# Designing a minibinder against the phenylalanyl-tRNA synthase alpha chain

A lysine in a short loop marks one end of this site on the phenylalanyl-tRNA synthase alpha chain from Gammaproteobacteria. The rest is mostly helical, and a 73-residue minibinder faces it with its second and third helices and their connecting loop. All structures and binding effects here are evaluated by computer, not measured.

Target: MLVLLLEEFLDKSKSEETMQHLKELADKAKSAINSIENNSLVALDEIRVEYFGKKGHFTQLMQELRNIAAEERPIVGAKINEVKQLVLEFLNTKKAEWEQAELNAKLEKERIDVTLPGKKIEKADYTQLP

Starting binder: SEKLEELAKELEELEKKLEEALKSGGEGIEDVIAELLELYQIIIENDDDDDYDYLFDRLNDLLDFVFYHYFNQ

Backbone model:
């Protein structure tokens, strides 16, 4: 942000295009994560792969540095990395929250089934549950 | 595989180059970044092979490290 505003050295229009693309990408990733229904960990992981995988959007944006003047690459690369890490942190926070909620629900279901009086449930079935 | 071992060896050598560049106050860091990006391109072109995931993760860690260091200067 401040570094971008101070940097008017060379090829400024290519850096500005990359920074605009970065902003759009971060907004889209955050919006996609916030649009997930039912706290789906599967959908969250699909977004992780779409943005951070080997063919992910942030990976491709990092490769755009090859088209930027070598002197500008550290500055632009640092900004890409900063935003990438912020989005990744947001995603991982959601993942941890939803994993904990899923675990708690699973443990509560298992506890209730075991403690219900008058309901005959085979112990072997419960001892094989993960 | 032999290709995977060659890339891992190149990555290890690049890690050493990065460490030396940072000790020298950033001298040659632009060349190290260029080499990292070339290696990165090779790894992502082999996306269908899970064995490359380790190298991809290592390269991301290195890029994060170099850009974090540069950002804080």
């Amino acid at each position: 942000m401040l570094v971008l505003l101070l940097e008017e050295f060379l090829d400024k229009s290519k850096s500005e295009e990359t920074m605009q693309h970065l902003k759009e990408l971060a907004d889209k990733a955050k919006s996609a994560i916030n649009s997930i229904e039912n706290n789906s960990l599967v959908a969250l992981d699909e977004i992780r792969v779409e943005y951070f995988g080997k063919k992910g959007h942030f990976t491709q944006l990092m490769q755009e540095l090859r088209n930027i003047a070598a002197e500008e690459r550290p500055i632009v690369g640092a900004k890409i990395n900063e935003v990438k890490q912020l989005v990744l942190e947001f995603l991982n926070t959601k993942k941890a929250e939803w994993e904990q909620a899923e675990l708690n629900a699973k443990l509560e279901k298992e506890r209730i089934d075991v403690t219900l009086p008058g309901k005959k449930i085979e112990k072997a079935d419960y001892t094989q549950l993960p | 595989s032999e290709k995977l071992e060659e890339l891992a060896k190149e990555l290890e050598e690049l890690e050493k180059k990065l460490e030396e560049a940072l000790k020298s106050g950033g001298e040659g860091i632009e060349d190290v970044i260029a080499e990292l990006l070339e290696l990165y391109q090779i790894i992502i072109e082999n996306d269908d092979d899970d064995d490359y995931d380790y190298l991809f993760d290592r390269l991301n860690d290195l890029l994060d490290f170099v850009f974090y260091h540069y950002f804080n200067q």

Each variant is compared with the parent sequence, the best design so far. Mutations are always in the binder, and the residues they contact are the target's.

## The third helix and the connecting loop

Problem. The first variant carries E6→K, F56→H and F67→L. E6 has no steady contact, F56 rests on target G53, K54 and T59, and F67 nestles among target M62, L65, P74, G77, A78 and N81. Does this weaken the predicted hold?

Solution. Yes, greatly. No reliable complex emerges. Leucine may underfill the hydrophobic patch around F67, but any of the mutations could contribute.

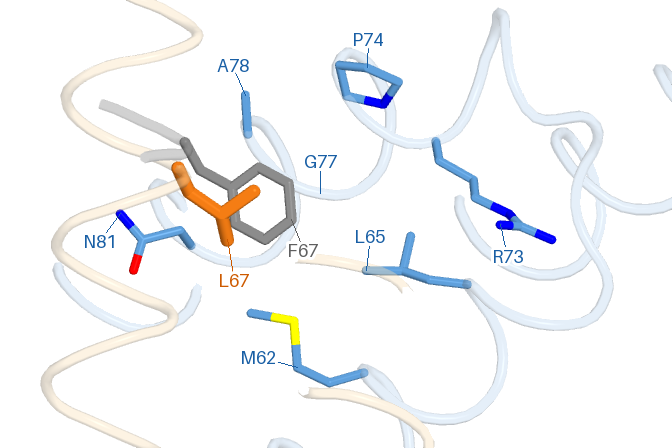
F67→L beside target M62, L65, P74 and A78, with the old side chain gray, the new one orange and target residues blue. These views use one predicted model apiece and draw its polar contacts as dashes; the description keeps to bonds found in a majority of the models.

Problem. E30 grazes target A70 and E71, while D47 lies against K54 and K55, with a backbone hydrogen bond to K54. With E30→K, D47→W and F67→H, is predicted binding tightened or loosened?

Solution. Loosened sharply, with no dependable placement. Polar histidine plausibly suits the greasy patch poorly, and tryptophan removes an acid beside the target's lysines.

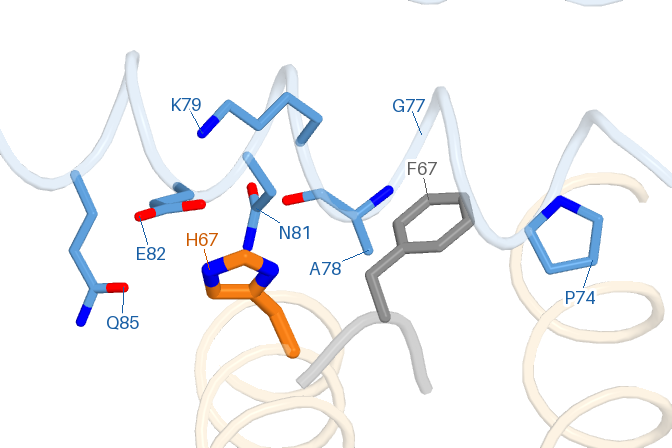
F67→H near target P74, G77, A78 and N81.

Problem. D47 meets the target's lysines, Y52 brushes K54, N60 hydrogen-bonds to K84, and F71 covers A78. Would D47→E, Y52→N, N60→F and F71→D bind better or worse than the parent sequence?

Solution. Far worse, the prediction says, and the binder's position becomes uncertain. Losing the N60 hydrogen bond or putting a charge against target A78 could each matter.

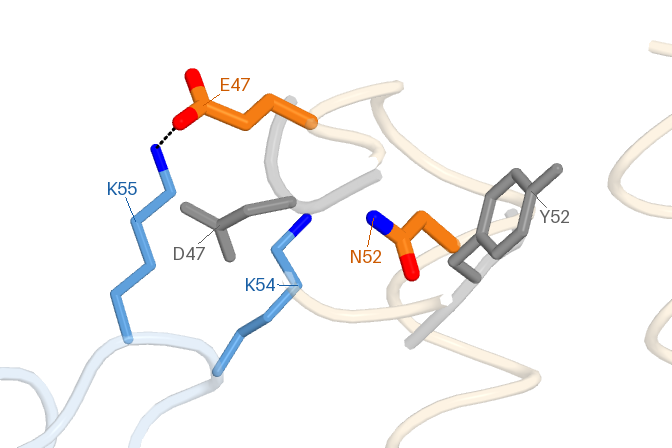
D47→E and Y52→N beside target K54 and K55.

## The two helical faces

Problem. E30 and A34 skim the target, A34 at R73. L37 leans on L65 and R66, and Y40 on T59, M62 and Q63. After E30→P, A34→L, L37→Q and Y40→R, how well is the binder expected to bind?

Solution. Much less well, with no credible docking. Proline may disturb the helix, and glutamine offers target L65 a less hydrophobic partner.

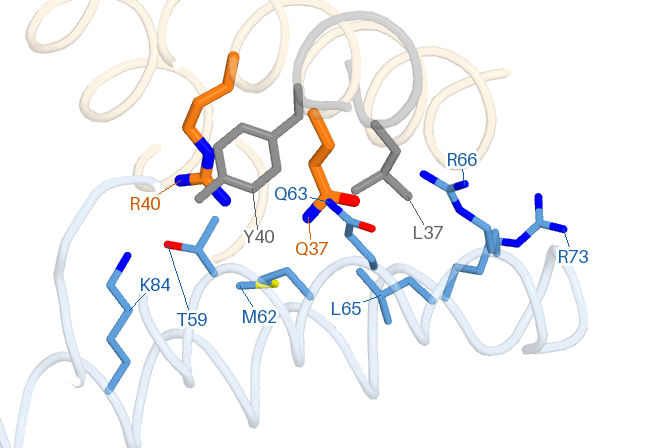
L37→Q and Y40→R near target M62, Q63, L65 and R66.

Problem. Assume L37→K, I44→L and F71→W are introduced. L37 touches target L65 and R66, I44 touches T59 and Q63, and F71 touches A78. Is binding predicted to drop?

Solution. Yes, steeply, and no pose can be trusted. One suspect is lysine, which brings positive charge toward target R66.

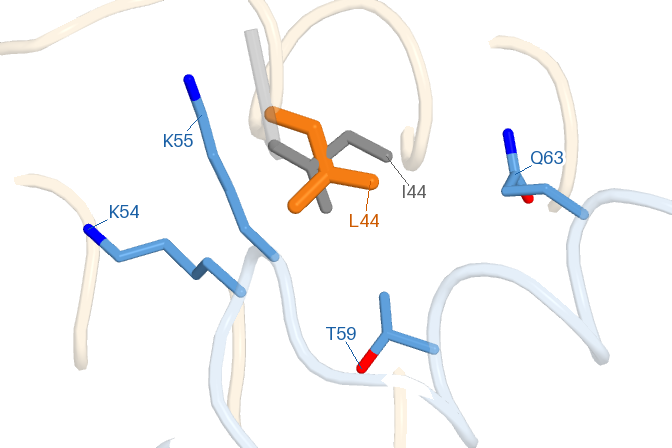
I44→L near target T59 and Q63, with the variant overlaid on the parent's pose.

Problem. E38 has no steady partner, Y52 brushes target K54, and F67 fills the patch around M62 and A78. Do E38→N, Y52→K and F67→Y reduce the predicted hold?

Solution. Yes, severely, leaving no convincing complex. Tyrosine's hydroxyl may be costly to bury, or the new lysine may repel target K54.

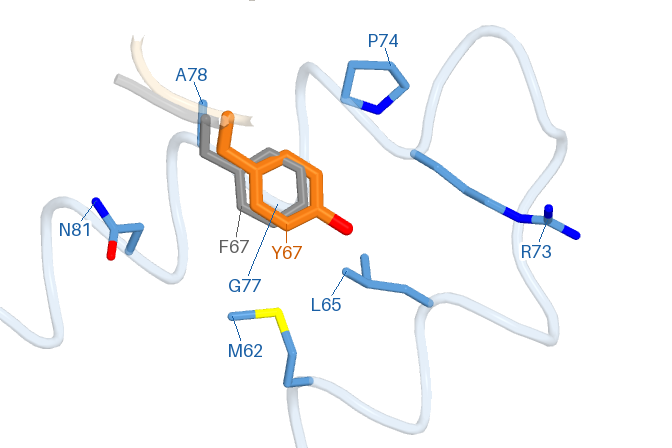
F67→Y among target M62, L65, P74 and N81.

Problem. E30 grazes target A70 and E71, Y40 spans T59, M62 and Q63, Y70 touches P74, and F71 touches A78. With E30→D, Y40→K, Y70→M and F71→L, is predicted binding tightened or loosened?

Solution. Seemingly neither, so the parent sequence stays. K40 retains only target Q63, but D30 reaches A70 and P74, M70 keeps P74, and L71 meets A78 and E82. These aromatic rings appear replaceable, though gains may mask losses.

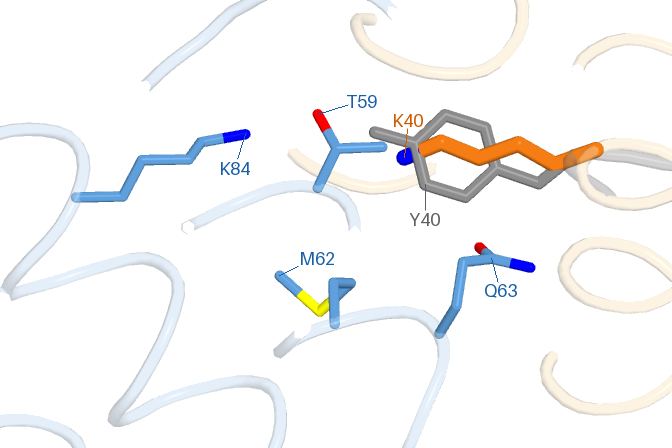
Y40→K beside target T59, M62 and Q63.

Problem. Q41 hydrogen-bonds to target Q63 and R66, Y54 has no steady contact, and F67 and Y70 share target P74. Would Q41→G, Y54→R, F67→L and Y70→F bind better or worse than the parent sequence?

Solution. Worse, by prediction. G41 loses those hydrogen bonds, R54 finds no partner, L67 misses target L65 and P74, and F70 drifts off P74. Thinner coverage of the patch is a plausible cause.

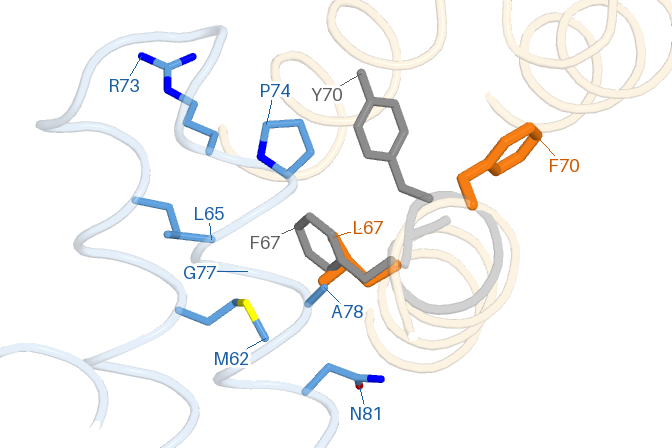
F67→L and Y70→F near target L65, P74 and A78.

Problem. E30 skims target A70 and E71, A34 skims R73, and Y40 covers T59, M62 and Q63. After E30→M, A34→Y and Y40→F, how well is the binder expected to bind?

Solution. Far less well. M30 meets target P74 and Y34 meets R73, while F40 loses M62 and Y70 leaves P74. These shifts hardly explain so large a fall.

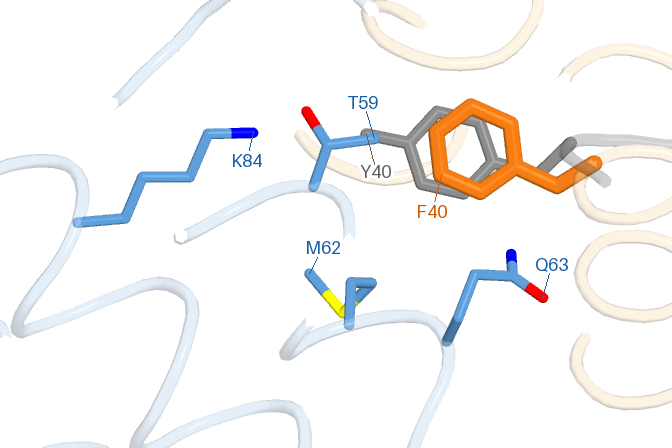
Y40→F beside target T59, M62 and Q63.

## The polar margins

Problem. Assume I44→T, Y52→F, D64→S and Y70→F are introduced. I44 rests on target T59 and Q63, Y52 brushes K54, D64 hydrogen-bonds to N81, and Y70 touches P74. Is binding predicted to drop?

Solution. No, it is predicted to rise, and this variant becomes the parent sequence. T44 hydrogen-bonds to target Q63 and S64 to N81, while both phenylalanines keep their predecessors' contacts. Serine may satisfy N81 without the cost of partly burying a charge, though no mutation earns the credit alone.

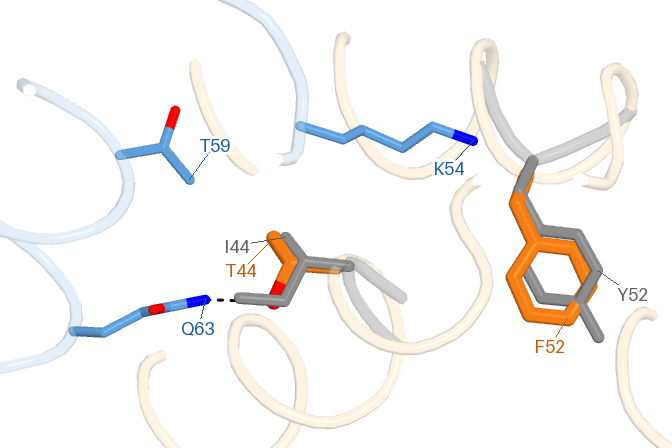
I44→T and Y52→F near target K54, T59 and Q63.

Problem. Q41 now leans on target R66, D47 holds K54 and K55, and E45 and D48 lack steady partners. Do Q41→A, E45→D, D47→F and D48→A reduce the predicted hold?

Solution. No, it is about the same, and the parent sequence remains. A41 still touches target R66, and F47 only grazes K54. A new salt bridge from D45 to target K55 may compensate.

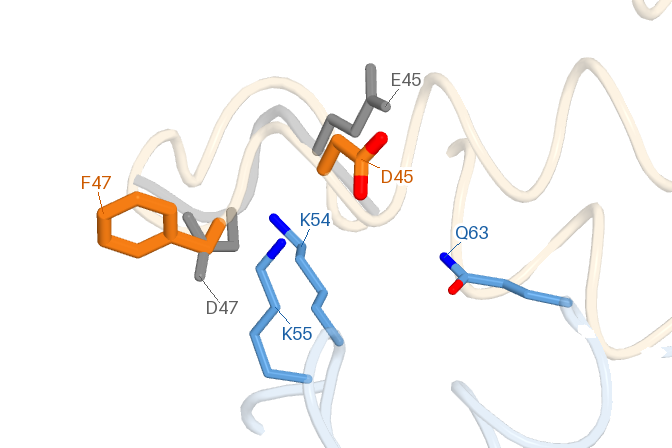
D47→F and E45→D beside target K54 and K55.

Problem. E45 and D48 make no steady contact, while F70 covers target P74 and F71 covers A78. With E45→R, D48→N, F70→Q and F71→N, is predicted binding tightened or loosened?

Solution. Apparently neither, so nothing is carried forward. R45 and N48 stay free, Q70 keeps target P74, and N71 skims A78 and E82. This end of the helix seems exposed enough to accept neutral polar groups.

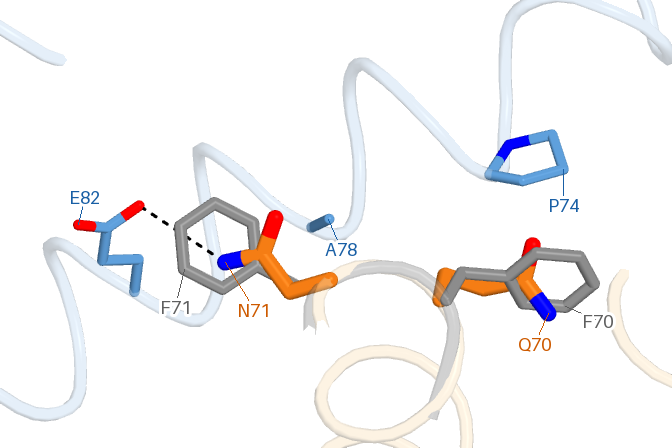
F71→N and F70→Q near target P74, A78 and E82.

Problem. L37 rests on target L65 and R66, N46's backbone bonds to K54, S64 bonds to N81, and F71 covers A78. Would L37→K, N46→Q, S64→L and F71→L bind better or worse than the parent sequence?

Solution. Much worse in the prediction, with no reliable arrangement. L71 was tolerated earlier, so suspicion falls more on the charged K37 and on L64, whose side chain cannot hydrogen-bond to target N81.

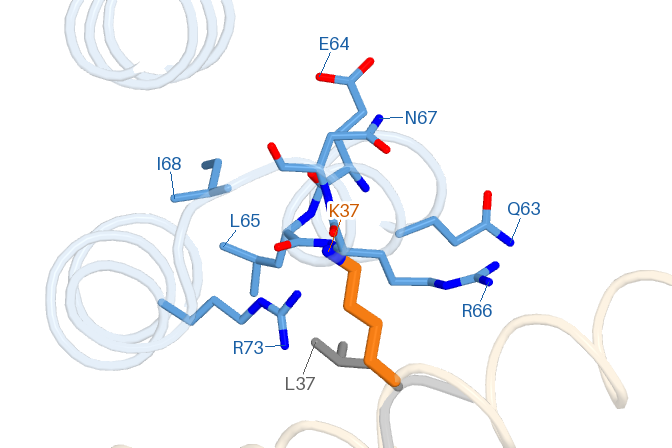
L37→K near target L65, R66 and R73, with the variant overlaid on the parent's pose.

Problem. A34 grazes target R73, D47 holds the lysines, N60 bonds to K84, and F67 fills the hydrophobic patch. After A34→S, D47→P, N60→D and F67→L, how well is the binder expected to bind?

Solution. Less well than before. S34 still grazes target R73, P47 keeps the backbone bond to K54, and D60 forms a salt bridge with K84. However, L67 again misses target L65, and binder L37 and E38 lose R66. Leucine may be too small here.

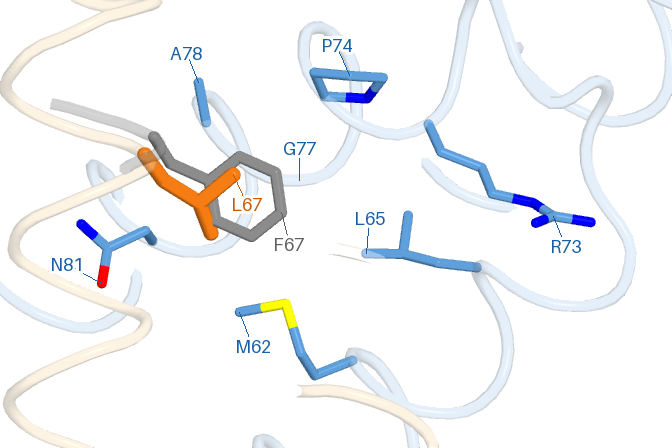
F67→L among target M62, L65, P74 and A78.

## Around the target's loop and flanking helices

Problem. Assume Q41→L, D47→A, D49→V and D53→Y are introduced. Q41 touches target R66, D47 and D49 make backbone bonds to K54, and D53 forms a salt bridge with it. Is binding predicted to drop?

Solution. Yes, heavily. L41 engages target Q63 and R66, but A47 only brushes K55, V49 loses contact, and Y53 merely lies against K54. Stripping the acids and their bonds from around the lysines is the likely cost.

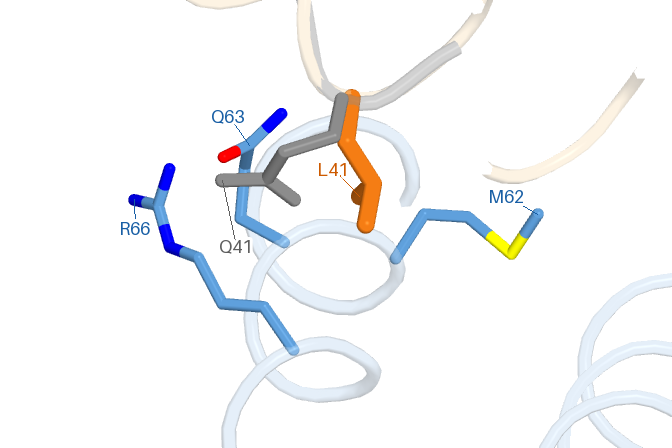
Q41→L near target M62, Q63 and R66, with the old binder overlaid on the new pose.

Problem. Y40 covers target T59, M62 and Q63, T44 bonds to Q63, and F56 rests on G53, K54 and T59. Do Y40→Q, T44→I and F56→H reduce the predicted hold?

Solution. No, the predicted hold becomes firmer, making this the parent sequence. Q40 hydrogen-bonds to target Q63, and the restored I44 touches K55, T59 and Q63. H56 keeps the ring's contacts and adds hydrogen bonds to the backbone of target F52 and G53, which phenylalanine's side chain cannot offer. H56 also appeared in the first variant, so its value may depend on its companions.

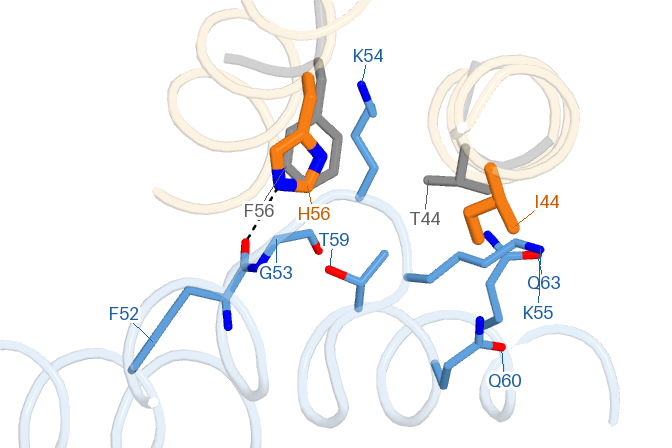
F56→H and T44→I near target F52, G53, K54, T59 and Q63.

Problem. D47 holds target K54 and K55, H56 bonds to the backbone of F52 and G53, and S64 bonds to N81. With D47→I, H56→S and S64→L, is predicted binding tightened or loosened?

Solution. Greatly loosened, with no trustworthy pose. Serine is probably too short to replace histidine, and leucine again removes the polar partner of target N81.

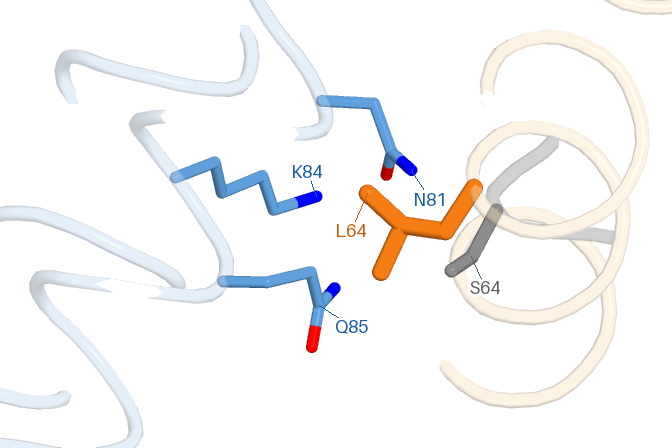
S64→L near target N81, K84 and Q85, with the variant overlaid on the parent's pose.

Problem. E30 touches target A70, Q41 now only skims Q63 and R66, H56 grips the loop, and F71 covers A78. Would E30→F, Q41→N, H56→E and F71→W bind better or worse than the parent sequence?

Solution. Far worse, as modelled, and the docking is unresolved. Glutamate lacks histidine's ring and cannot donate hydrogen bonds to backbone carbonyls, though the bulky F30 and W71 may also interfere.

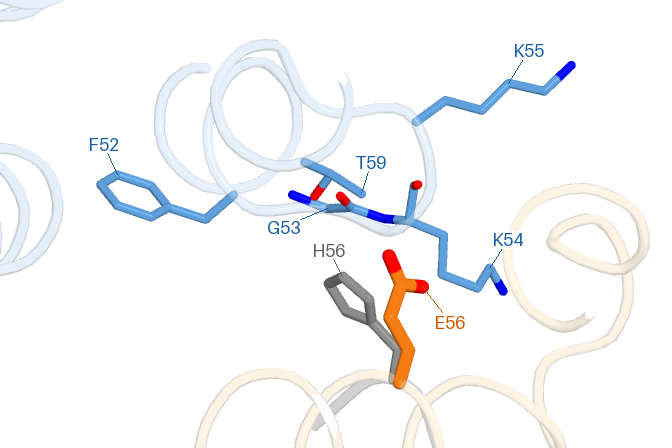
H56→E beside target F52, G53 and K54, with the variant overlaid on the parent's pose.

Problem. I33 touches target P74, Q41 skims Q63 and R66, and N46 grazes K54. After I33→L, Q41→G and N46→Q, how well is the binder expected to bind?

Solution. Probably about as well as before, so the parent sequence stands. L33 keeps target P74 and adds R73, while G41 and Q46 remain peripheral. A new salt bridge from D48 to target K54 may offset lost packing by I44 and D47.

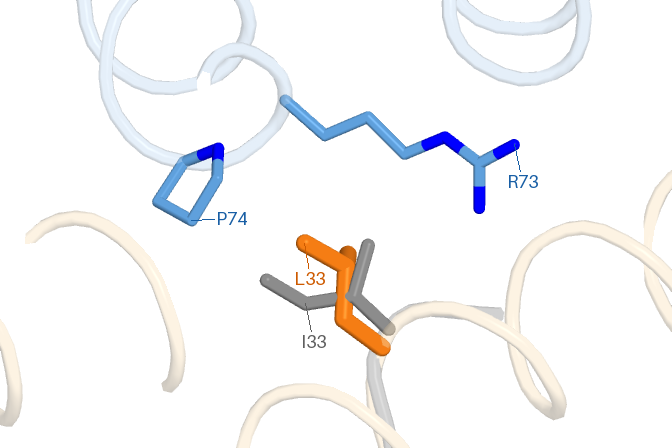
I33→L beside target R73 and P74.

## What this target wants

The best design carries Y40→Q, Y52→F, F56→H, D64→S and Y70→F. It is predicted to bind far better than the starting binder, with a confidently modelled interface.

Final binder: SEKLEELAKELEELEKKLEEALKSGGEGIEDVIAELLELQQIIIENDDDDDFDYLHDRLNDLLSFVFYHFFNQ

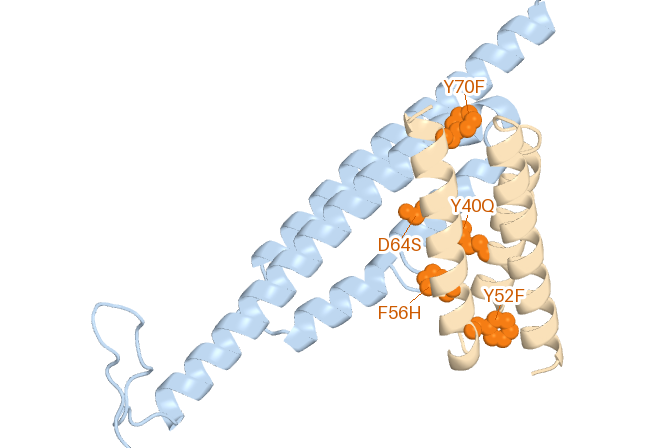
The whole final complex, with the target pale blue, the binder pale orange and side chains that differ from the start as orange spheres.

The predictions favor a hydrophobic center, with binder F67 in the patch around target M62, L65, P74 and A78, and L37 against L65 and R66. Every variant replacing either fares worse, although always alongside other mutations.

Around that center they favor well-placed polar groups: H56 against the backbone of target F52 and G53, Q40 at Q63, N60 at K84 and a small S64 at N81. I44 adds packing on target T59, and acids such as D47 and D53 complement K54 and K55. Binder positions 41, 70 and 71 are more forgiving.

The predictions argue against lysine at 37, leucine at 64, tryptophan at 71, serine or glutamate at 56, and removing several acids from around the target's lysines at once.